# Reading nanobody swaps against a DksA C4-type domain-containing protein

The target is a DksA C4-type domain-containing protein from a Myxococcales bacterium.

Target sequence: MSDIEAPQWSVQTAETWIKALLPEPVIRSELPGDVVLLQAGDPGQVVVRLKPAALRIGVFSQRWWRDRGVLVDETLIAVPWVRLPSSLVHAQAVVRSLIEAATALRRSRYFHCEVCQQQRPPELQVATSTGKRTCQTCWAEQ

Starting nanobody, numbered sequentially along its chain: QVQLQESGGGLVQPGGSLRLSCAASGTISNRPVLGWYRQAPGKERELVASIFSSGFTSYAESVEGRFTISRDNVKNTLYLQMNSLKPEDTAMYYCRDFARNSWGQGTQVTVSS

A model of the two together, with the target as the first chain:
């Protein structure tokens, strides 16, 4: 008989407590390949993919399309389930610290719109000929 | 604003080791995520290793167990220790503060017999 222990964590055993660590609201989707997608925050902050082999943590981010920002997400880390501590308390502490770092990274990319004087997510940027930092809402109202 | 400068690349035989350095112009202890990327000729840049402000690290599958990312918060320097080097590790290596959307010149690593 094999004495090899199964991994403590998996999509099924970790989803509930990982979801509880995310900023609300959390939008849950199921993807092909037994992947659970959790998109967290409004405006979006963190994206988590629970995959059979690993936990993937990413951030909402920006890509340019022509002269304006477009919302995308990017993966920051993939953590195999076997690398998480088997203790719930310690696993929560690790994942919480990763989510906090991802959120801090997201917030560091916010910009100040010089028209409405609001801090805006980077995907709302517009490239203007004057170089004035402008969000897409303000640009459209001109 | 933190500026990063890579160094420590070179020519090495398979099985050899190199230590890459990334000197920062300012404090790195509070940066949420720092990391190393590489780009081989004709390929897209790929994430090799990352280190979070908490100290948690992550590696690409192809380098797991051979490479170690670390940082020195006193010297404000990010490191990549590369052991058991293989020809497929040949690439230009770049360090990155994930908050920045720009790349430096990088440092070349060449592994050949």
């Amino acid at each position: 008989m094999s004495d090899i222990e199964a991994p403590q964590w998996s999509v099924q055993t970790a989803e509930t407590w990982i979801k509880a660590l995310l900023p609300e609201p959390v939008i849950r989707s199921e993807l092909p390949g037994d992947v659970v997608l959790l998109q967290a925050g409004d405006p979006g902050q963190v994206v988590v993919r629970l995959k059979p082999a690993a936990l993937r943590i990413g951030v909402f981010s920006q890509r340019w399309w022509r002269d304006r920002g477009v919302l995308v997400d990017e993966t920051l880390i993939a953590v195999p389930w076997v690398r998480l501590p088997s203790s719930l308390v310690h696993a929560q502490a690790v994942v919480r610290s990763l989510i906090e770092a991802a959120t801090a990274l997201r917030r560091s990319r916010y910009f100040h719109c010089e028209v409405c004087q609001q801090q805006r997510p980077p995907e709302l940027q517009v490239a203007t000929s004057t170089g004035k930092r402008t969000c897409q809402t303000c640009w459209a109202e001109q | 604003q933190v500026q990063l400068q890579e160094s420590g690349g070179g020519l090495v035989q398979p099985g050899g080791s190199l230590r890459l350095s990334c000197a920062a112009s300012g404090t790195i202890s509070n940066r949420p995520v720092l990391g190393w990327y590489r780009q081989a000729p004709g390929k897209e840049r790929e994430l090799v290793a990352s280190i979070f402000s908490s100290g948690f690290t992550s590696y690409a599958e192809s380098v797991e167990g051979r490479f170690t990312i670390s940082r020195d918060n006193v010297k404000n320097t990010l490191y990549l220790q590369m052991n058991s080097l293989k020809p497929e590790d040949t690439a230009m290596y770049y360090c990155r503060d994930f908050a920045r959307n720009s790349w430096g010149q990088g440092t070349q690593v060449t592994v050949s017999s």

Every binding outcome here is computed from predicted structures, and neither the structures nor the outcomes are measured.

## Step 1

Problem: Does predicted binding survive the nanobody swaps P32L, F52L, S54Y and F98M intact?

Solution: No, it weakens, so the starting design remains the parent, the best design so far. In that design, binder P32 in CDR1 rests on target helix residues A101, A104 and L105. Binder F52 in CDR2 meets target L76, I77, L98 and A101, while F98 in CDR3 meets target L76 and L105. Reshaping these hydrophobic contacts may spoil the fit, but the variant has no reliable placement to show which swap matters.

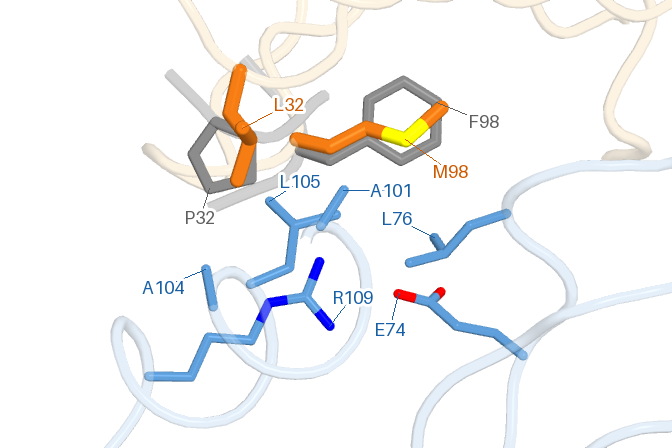
Binder F98M and P32L appear near target L76, A101, A104, L105 and R109, with old side chains gray, new ones orange and target residues blue. Only one of the repeated predictions is pictured each time, with dashes for its possible hydrogen bonds; the text counts only contacts that most of the models share.

## Step 2

Problem: Relative to the parent, would P32D be expected to raise or lower binding?

Solution: Lower it sharply, most likely. The binder's proline lies against nonpolar target A101, A104 and L105. Aspartate's position is uncertain, but burying its charge there would probably cost hydration without supplying a partner.

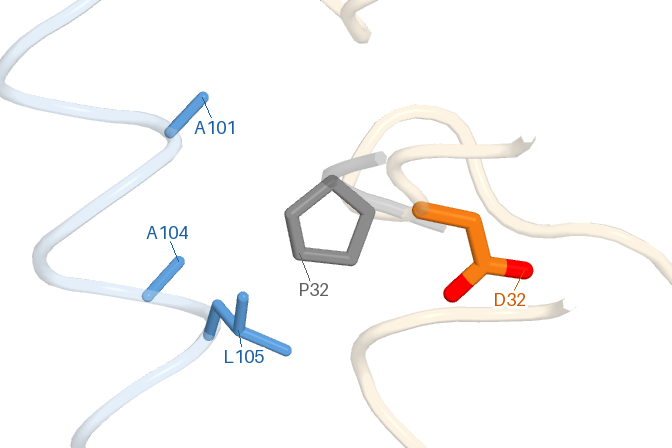
Binder P32D is overlaid on the parent's pose beside target A101, A104 and L105.

## Step 3

Problem: Explain how S50I changes predicted binding.

Solution: It erodes it severely. Binder S50 in CDR2 only grazes target L76. A branched isoleucine may need more room than this spot offers, though the model cannot place the variant well enough to confirm crowding.

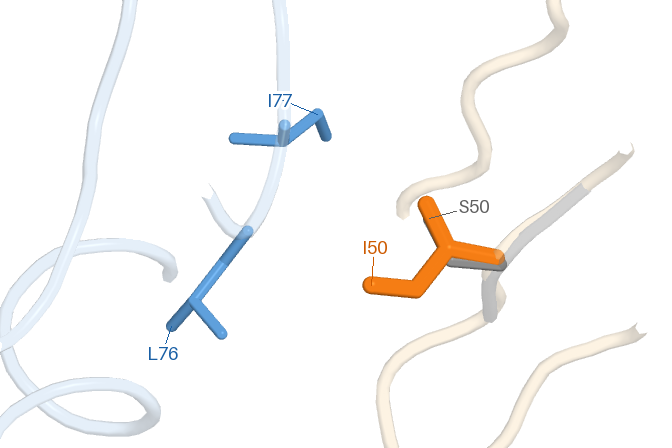
Binder S50I is overlaid on the parent's pose beside target L76 and I77.

## Step 4

Problem: Does modelled binding survive N30S, P32I, S58V and A99V intact?

Solution: No, it weakens greatly. Binder N30 and A99 have little contact to lose, but P32 sits on the target helix, and S58 in CDR2 lies against target I77 and hydrogen-bonds to the A78 backbone. Valine lacks the hydroxyl for that bond. With four swaps and no dependable pose, the cause stays open.

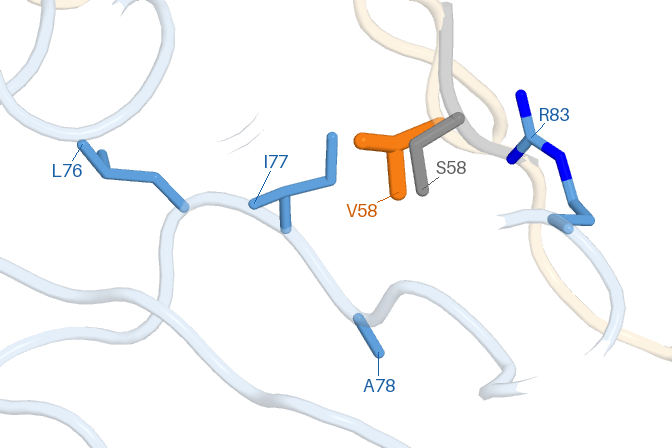
Binder S58V is overlaid on the parent's pose near target L76, I77, A78 and R83.

## Step 5

Problem: Would P32Y, F56W, R96Y and F98Y together be expected to raise or lower the parent's binding?

Solution: Lower it, most likely. Binder F56 in CDR2 nestles among target I77, V79, R83, V94 and L98, where tryptophan may be too large. Binder R96 in CDR3 forms a salt bridge with target E74, which tyrosine cannot reproduce. The new contacts are unresolved, and no swap can be singled out.

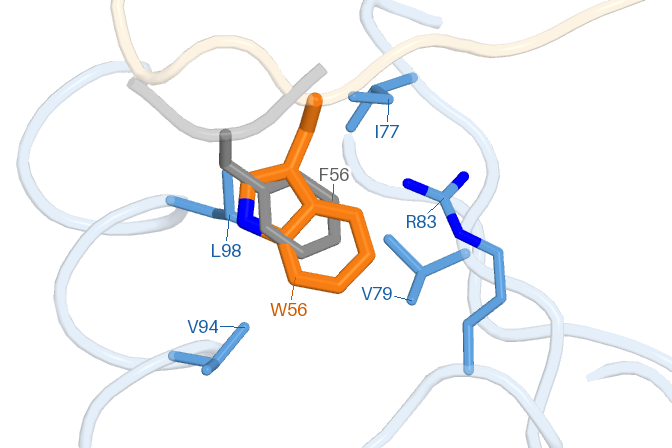
Binder F56W appears with target I77, V79, R83, V94 and L98.

## Step 6

Problem: Explain briefly how P32Y, F52Y, S58T and A99V change computed binding.

Solution: They erode it heavily. All four enlarge binder side chains, and F52Y adds a hydroxyl where the parent's ring meets nonpolar target L76, I77, L98 and A101. Crowding or buried polarity could contribute, but no trustworthy pose emerges.

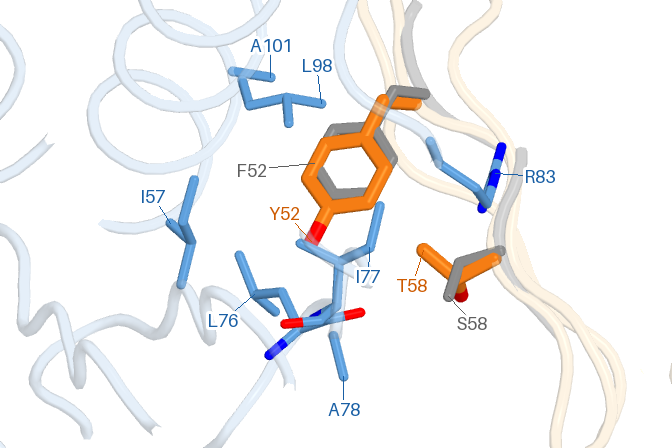
Binder F52Y and S58T are overlaid on the parent's pose near target L76, I77, A78, L98 and A101.

## Step 7

Problem: Does predicted binding survive P32W intact?

Solution: No, it weakens drastically. Binder P32 fits a compact ring against target A101, A104 and L105, whereas the tryptophan variant finds no clear placement. Together with P32D, this suggests that the site tolerates neither negative charge nor great bulk.

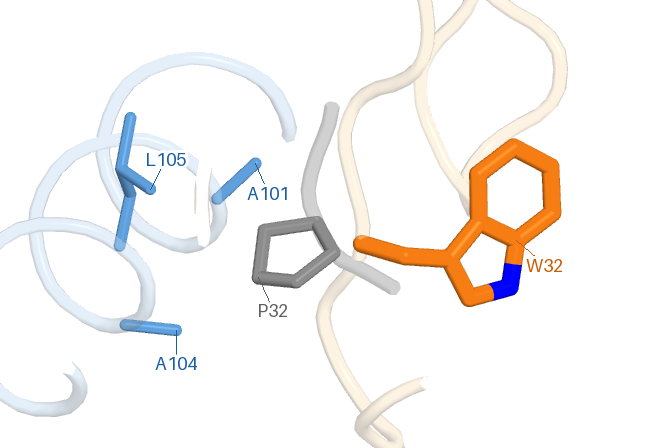
Binder P32W is overlaid on the parent's pose against target A101, A104 and L105.

## Step 8

Problem: Relative to the parent, would F52W, S53T, S54R and F98I be expected to raise or lower binding?

Solution: Lower it substantially, most likely. Binder S53 and S54 merely brush the target helix, while F52 and F98 both press on target L76. Changing both rings plausibly disturbs that packing, although the swaps are not separated and the new arrangement is uncertain.

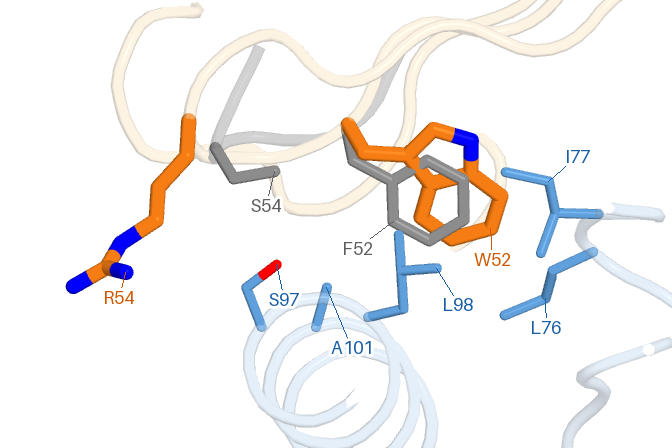
Binder F52W and S54R are overlaid on the parent's pose near target L76, I77, S97, L98 and A101.

## Step 9

Problem: Explain how F52L alone changes modelled binding.

Solution: It erodes it. Binder F52 spans the target's strand at L76 and I77 and its helix at L98 and A101. Leucine is also hydrophobic, but may lack the breadth to cover both. Its own contacts cannot be assigned reliably.

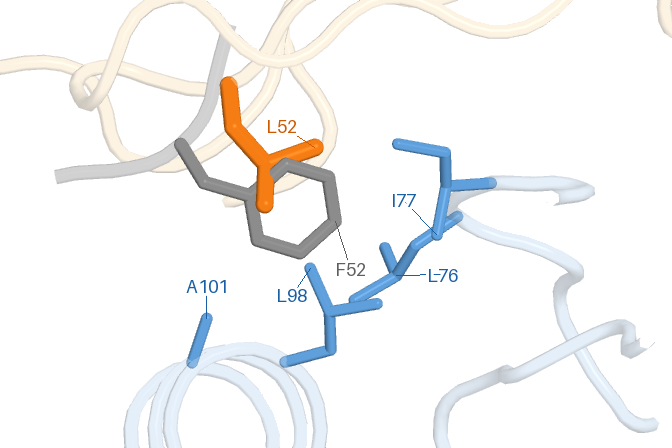
Binder F52L appears with target L76, I77, L98 and A101.

## Step 10

Problem: Does computed binding survive P32F, S54D, F56R and S58T intact?

Solution: No, it falls steeply. F56R puts a positive charge where the binder's ring lies among hydrophobic target residues and beside positive target R83. P32F also adds bulk against the target helix. Either could hurt, but the variant has no settled pose to consult.

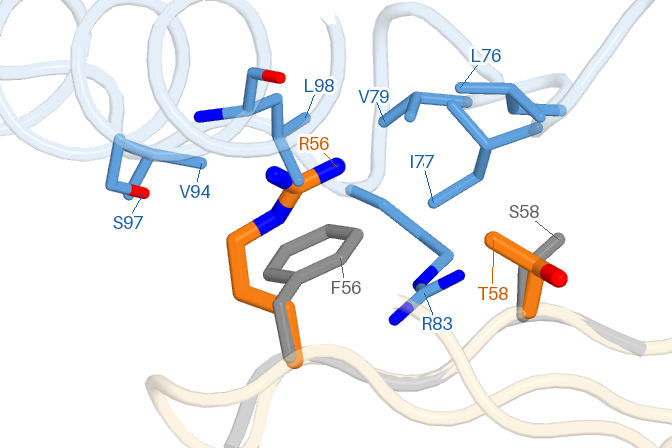
Binder F56R and S58T are overlaid on the parent's pose near target I77, V79, R83, V94 and L98.

## Step 11

Problem: Would R96Y alone be expected to raise or lower the parent's binding?

Solution: Lower it, most likely. Binder R96 pairs with target E74 but also sits near the like charge of target R109. Tyrosine, whose placement is uncertain, removes both attraction and repulsion. The result suggests that the salt bridge matters more.

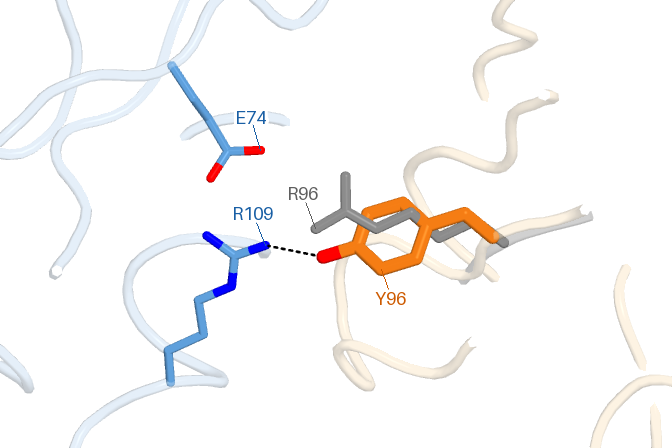
Binder R96Y appears with target E74 and R109.

## Step 12

Problem: Explain briefly how S54T, F56Y, T57I and S58G change predicted binding.

Solution: They boost it greatly, and this CDR2 variant becomes the parent. Binder Y56 keeps contact with target I77, V94 and L98 but leaves V79 and R83. Binder T54 has no steady partner, I57 loses a backbone hydrogen bond to target R83, and G58 gives up serine's bond to target A78.

The new contacts arise elsewhere. Binder Y59 forms a backbone-to-backbone hydrogen bond with target A78, binder Y37 bonds to the target T75 backbone, and binder L47 settles on target I77. Glycine may let the nanobody sit differently along this strand, but its contribution is not isolated.

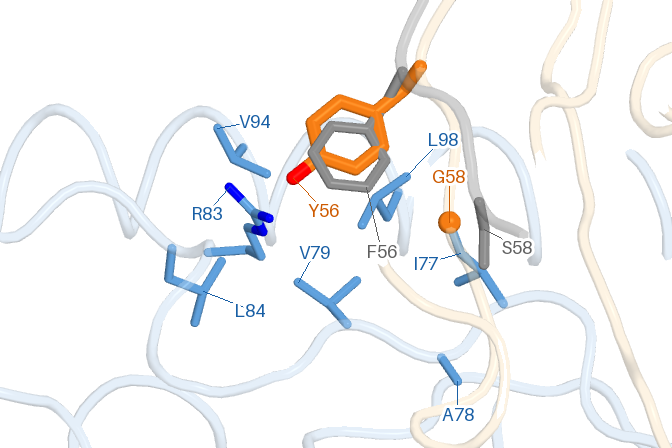
Binder F56Y and S58G appear with target I77, A78, V79, R83, V94 and L98.

## Step 13

Problem: Does modelled binding survive the reversal T54S intact?

Solution: Yes, and it improves, so serine is carried into the new parent. Neither residue at binder position 54 contacts the target consistently, and binder E61 loses a contact with target A54. The contacts do not explain this gain.

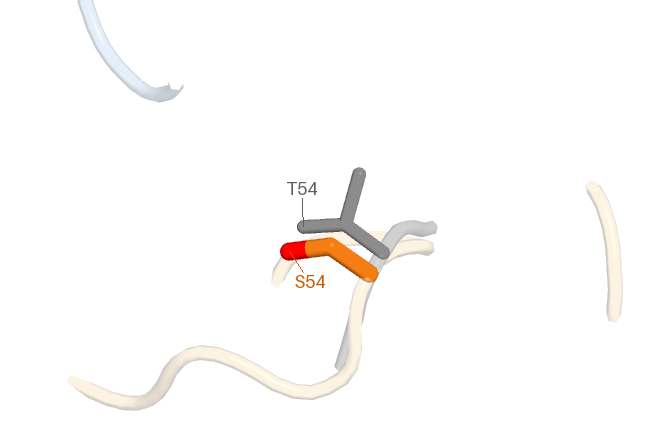
Binder T54S appears with no target residue close enough to draw.

## Step 14

Problem: Relative to the parent, would Y56M, Y59S, F98L and A99V be expected to raise or lower binding?

Solution: Lower it greatly, most likely. Binder M56 keeps target V94 and gains V79, but loses I77 and L98. Binder S59 retains the backbone bond to target A78, and binder L98 still meets target L76. A backbone bond to target R109 shifts from binder position 99 to 98, while V99 reaches target L105. Losing three aromatic rings may thin the packing, though their separate costs are unknown.

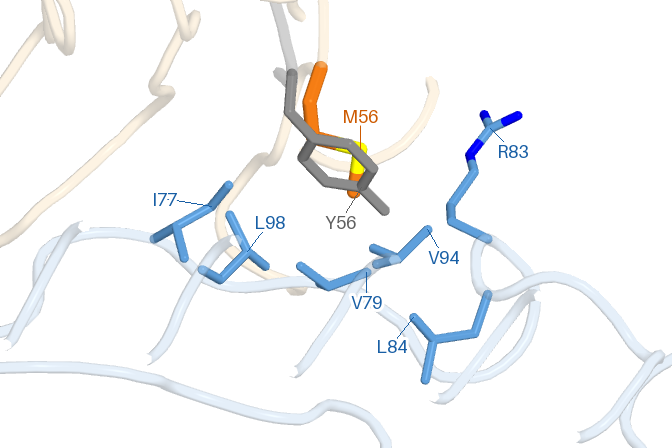
Binder Y56M appears with target I77, V79, V94 and L98.

## Step 15

Problem: Explain how Y59L, R96K, F98M and N101L change computed binding.

Solution: They erode it severely. Binder K96 keeps the charge but loses the salt bridge to target E74, perhaps because lysine lacks arginine's reach and forked tip. Binder L59 loses the backbone bond to target A78, and Y37 loses its bond to target T75. Binder M98 still meets target L76, while L101 no longer brushes target R109. A looser hold on the strand is a plausible combined cause.

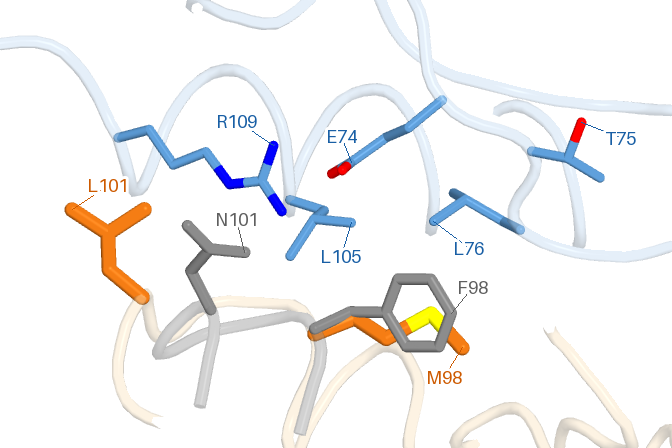
Binder F98M and N101L appear with target E74, T75, L76, L105 and R109.

## Step 16

Problem: Does predicted binding survive S53W intact?

Solution: Yes, and it improves, making this variant the parent. Binder S53 in CDR2 has no steady contact, whereas W53 lies against target A101, and binder P32 gains contacts with target A101 and A104. Binder L47 shifts from target I77 to L76, and the strand hydrogen bonds from binder Y37 and Y59 disappear. Better nonpolar coverage of the helix seems to outweigh those losses.

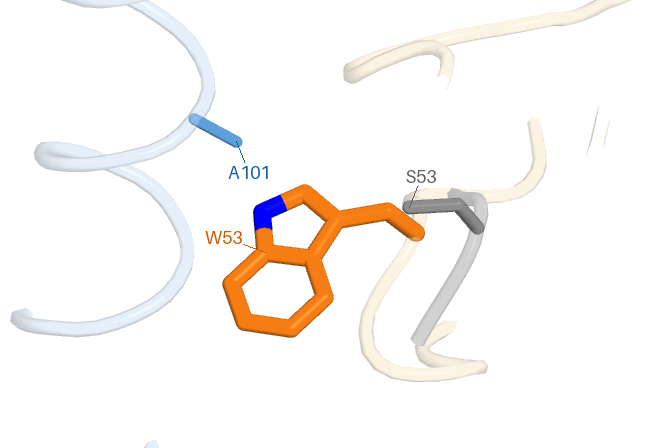
Binder S53W appears beside target A101.

## Step 17

Problem: Would P32I, I57T, A99V and N101S be expected to raise or lower the parent's binding?

Solution: Lower it, most likely, so the parent stays. Binder I32 keeps proline's helix partners, T57 regains a backbone bond to target R83, and V99 rests on target L105. In CDR3, however, the shorter S101 loses asparagine's hydrogen bond to target R109. That loss, or the loss of proline's rigidity, may outweigh the additions.

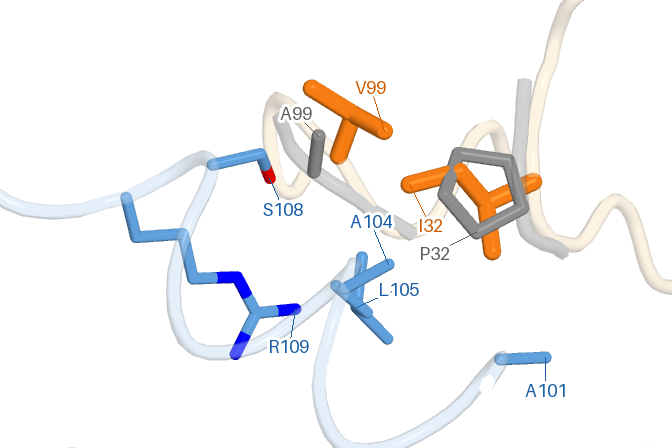
Binder P32I and A99V appear with target A101, A104, L105, S108 and R109.

## What the predictions favor

The best design comes from step 16. It carries S53W, F56Y, T57I and S58G, has a confidently modelled interface, and is predicted to bind far better than the start.

Final nanobody: QVQLQESGGGLVQPGGSLRLSCAASGTISNRPVLGWYRQAPGKERELVASIFWSGYIGYAESVEGRFTISRDNVKNTLYLQMNSLKPEDTAMYYCRDFARNSWGQGTQVTVSS

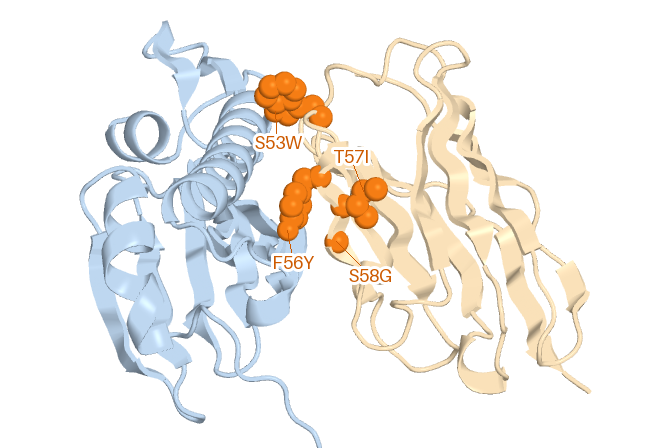
The final complex shows the target in pale blue and the binder in pale orange, with side chains that differ from the start as orange spheres.

The predictions favor covering the hydrophobic surface between target strand residues L76 and I77 and helix residues V94, L98, A101 and L105. On the binder, that means compact proline at 32 and aromatic rings at 52, 53, 56 and 98. Single swaps support P32, F52 and W53. The evidence for F98 comes from grouped swaps, and Y56, I57 and G58 are favored only as a set.

Polar contacts complete the modelled interface. Binder R96 pairs with target E74, and N101 hydrogen-bonds to target R109. Binder S50 bonds to the target L76 backbone. In the binder's framework, L47 lies on target T75 and L76 and E64 pairs with target R83, though neither position is tested by a swap.

For the binder, the predictions argue against aspartate or great bulk at 32, isoleucine at 50, leucine at 52, threonine in place of serine at 54, and giving up arginine at 96. They favor added bulk at 53, where a large ring can reach the target helix.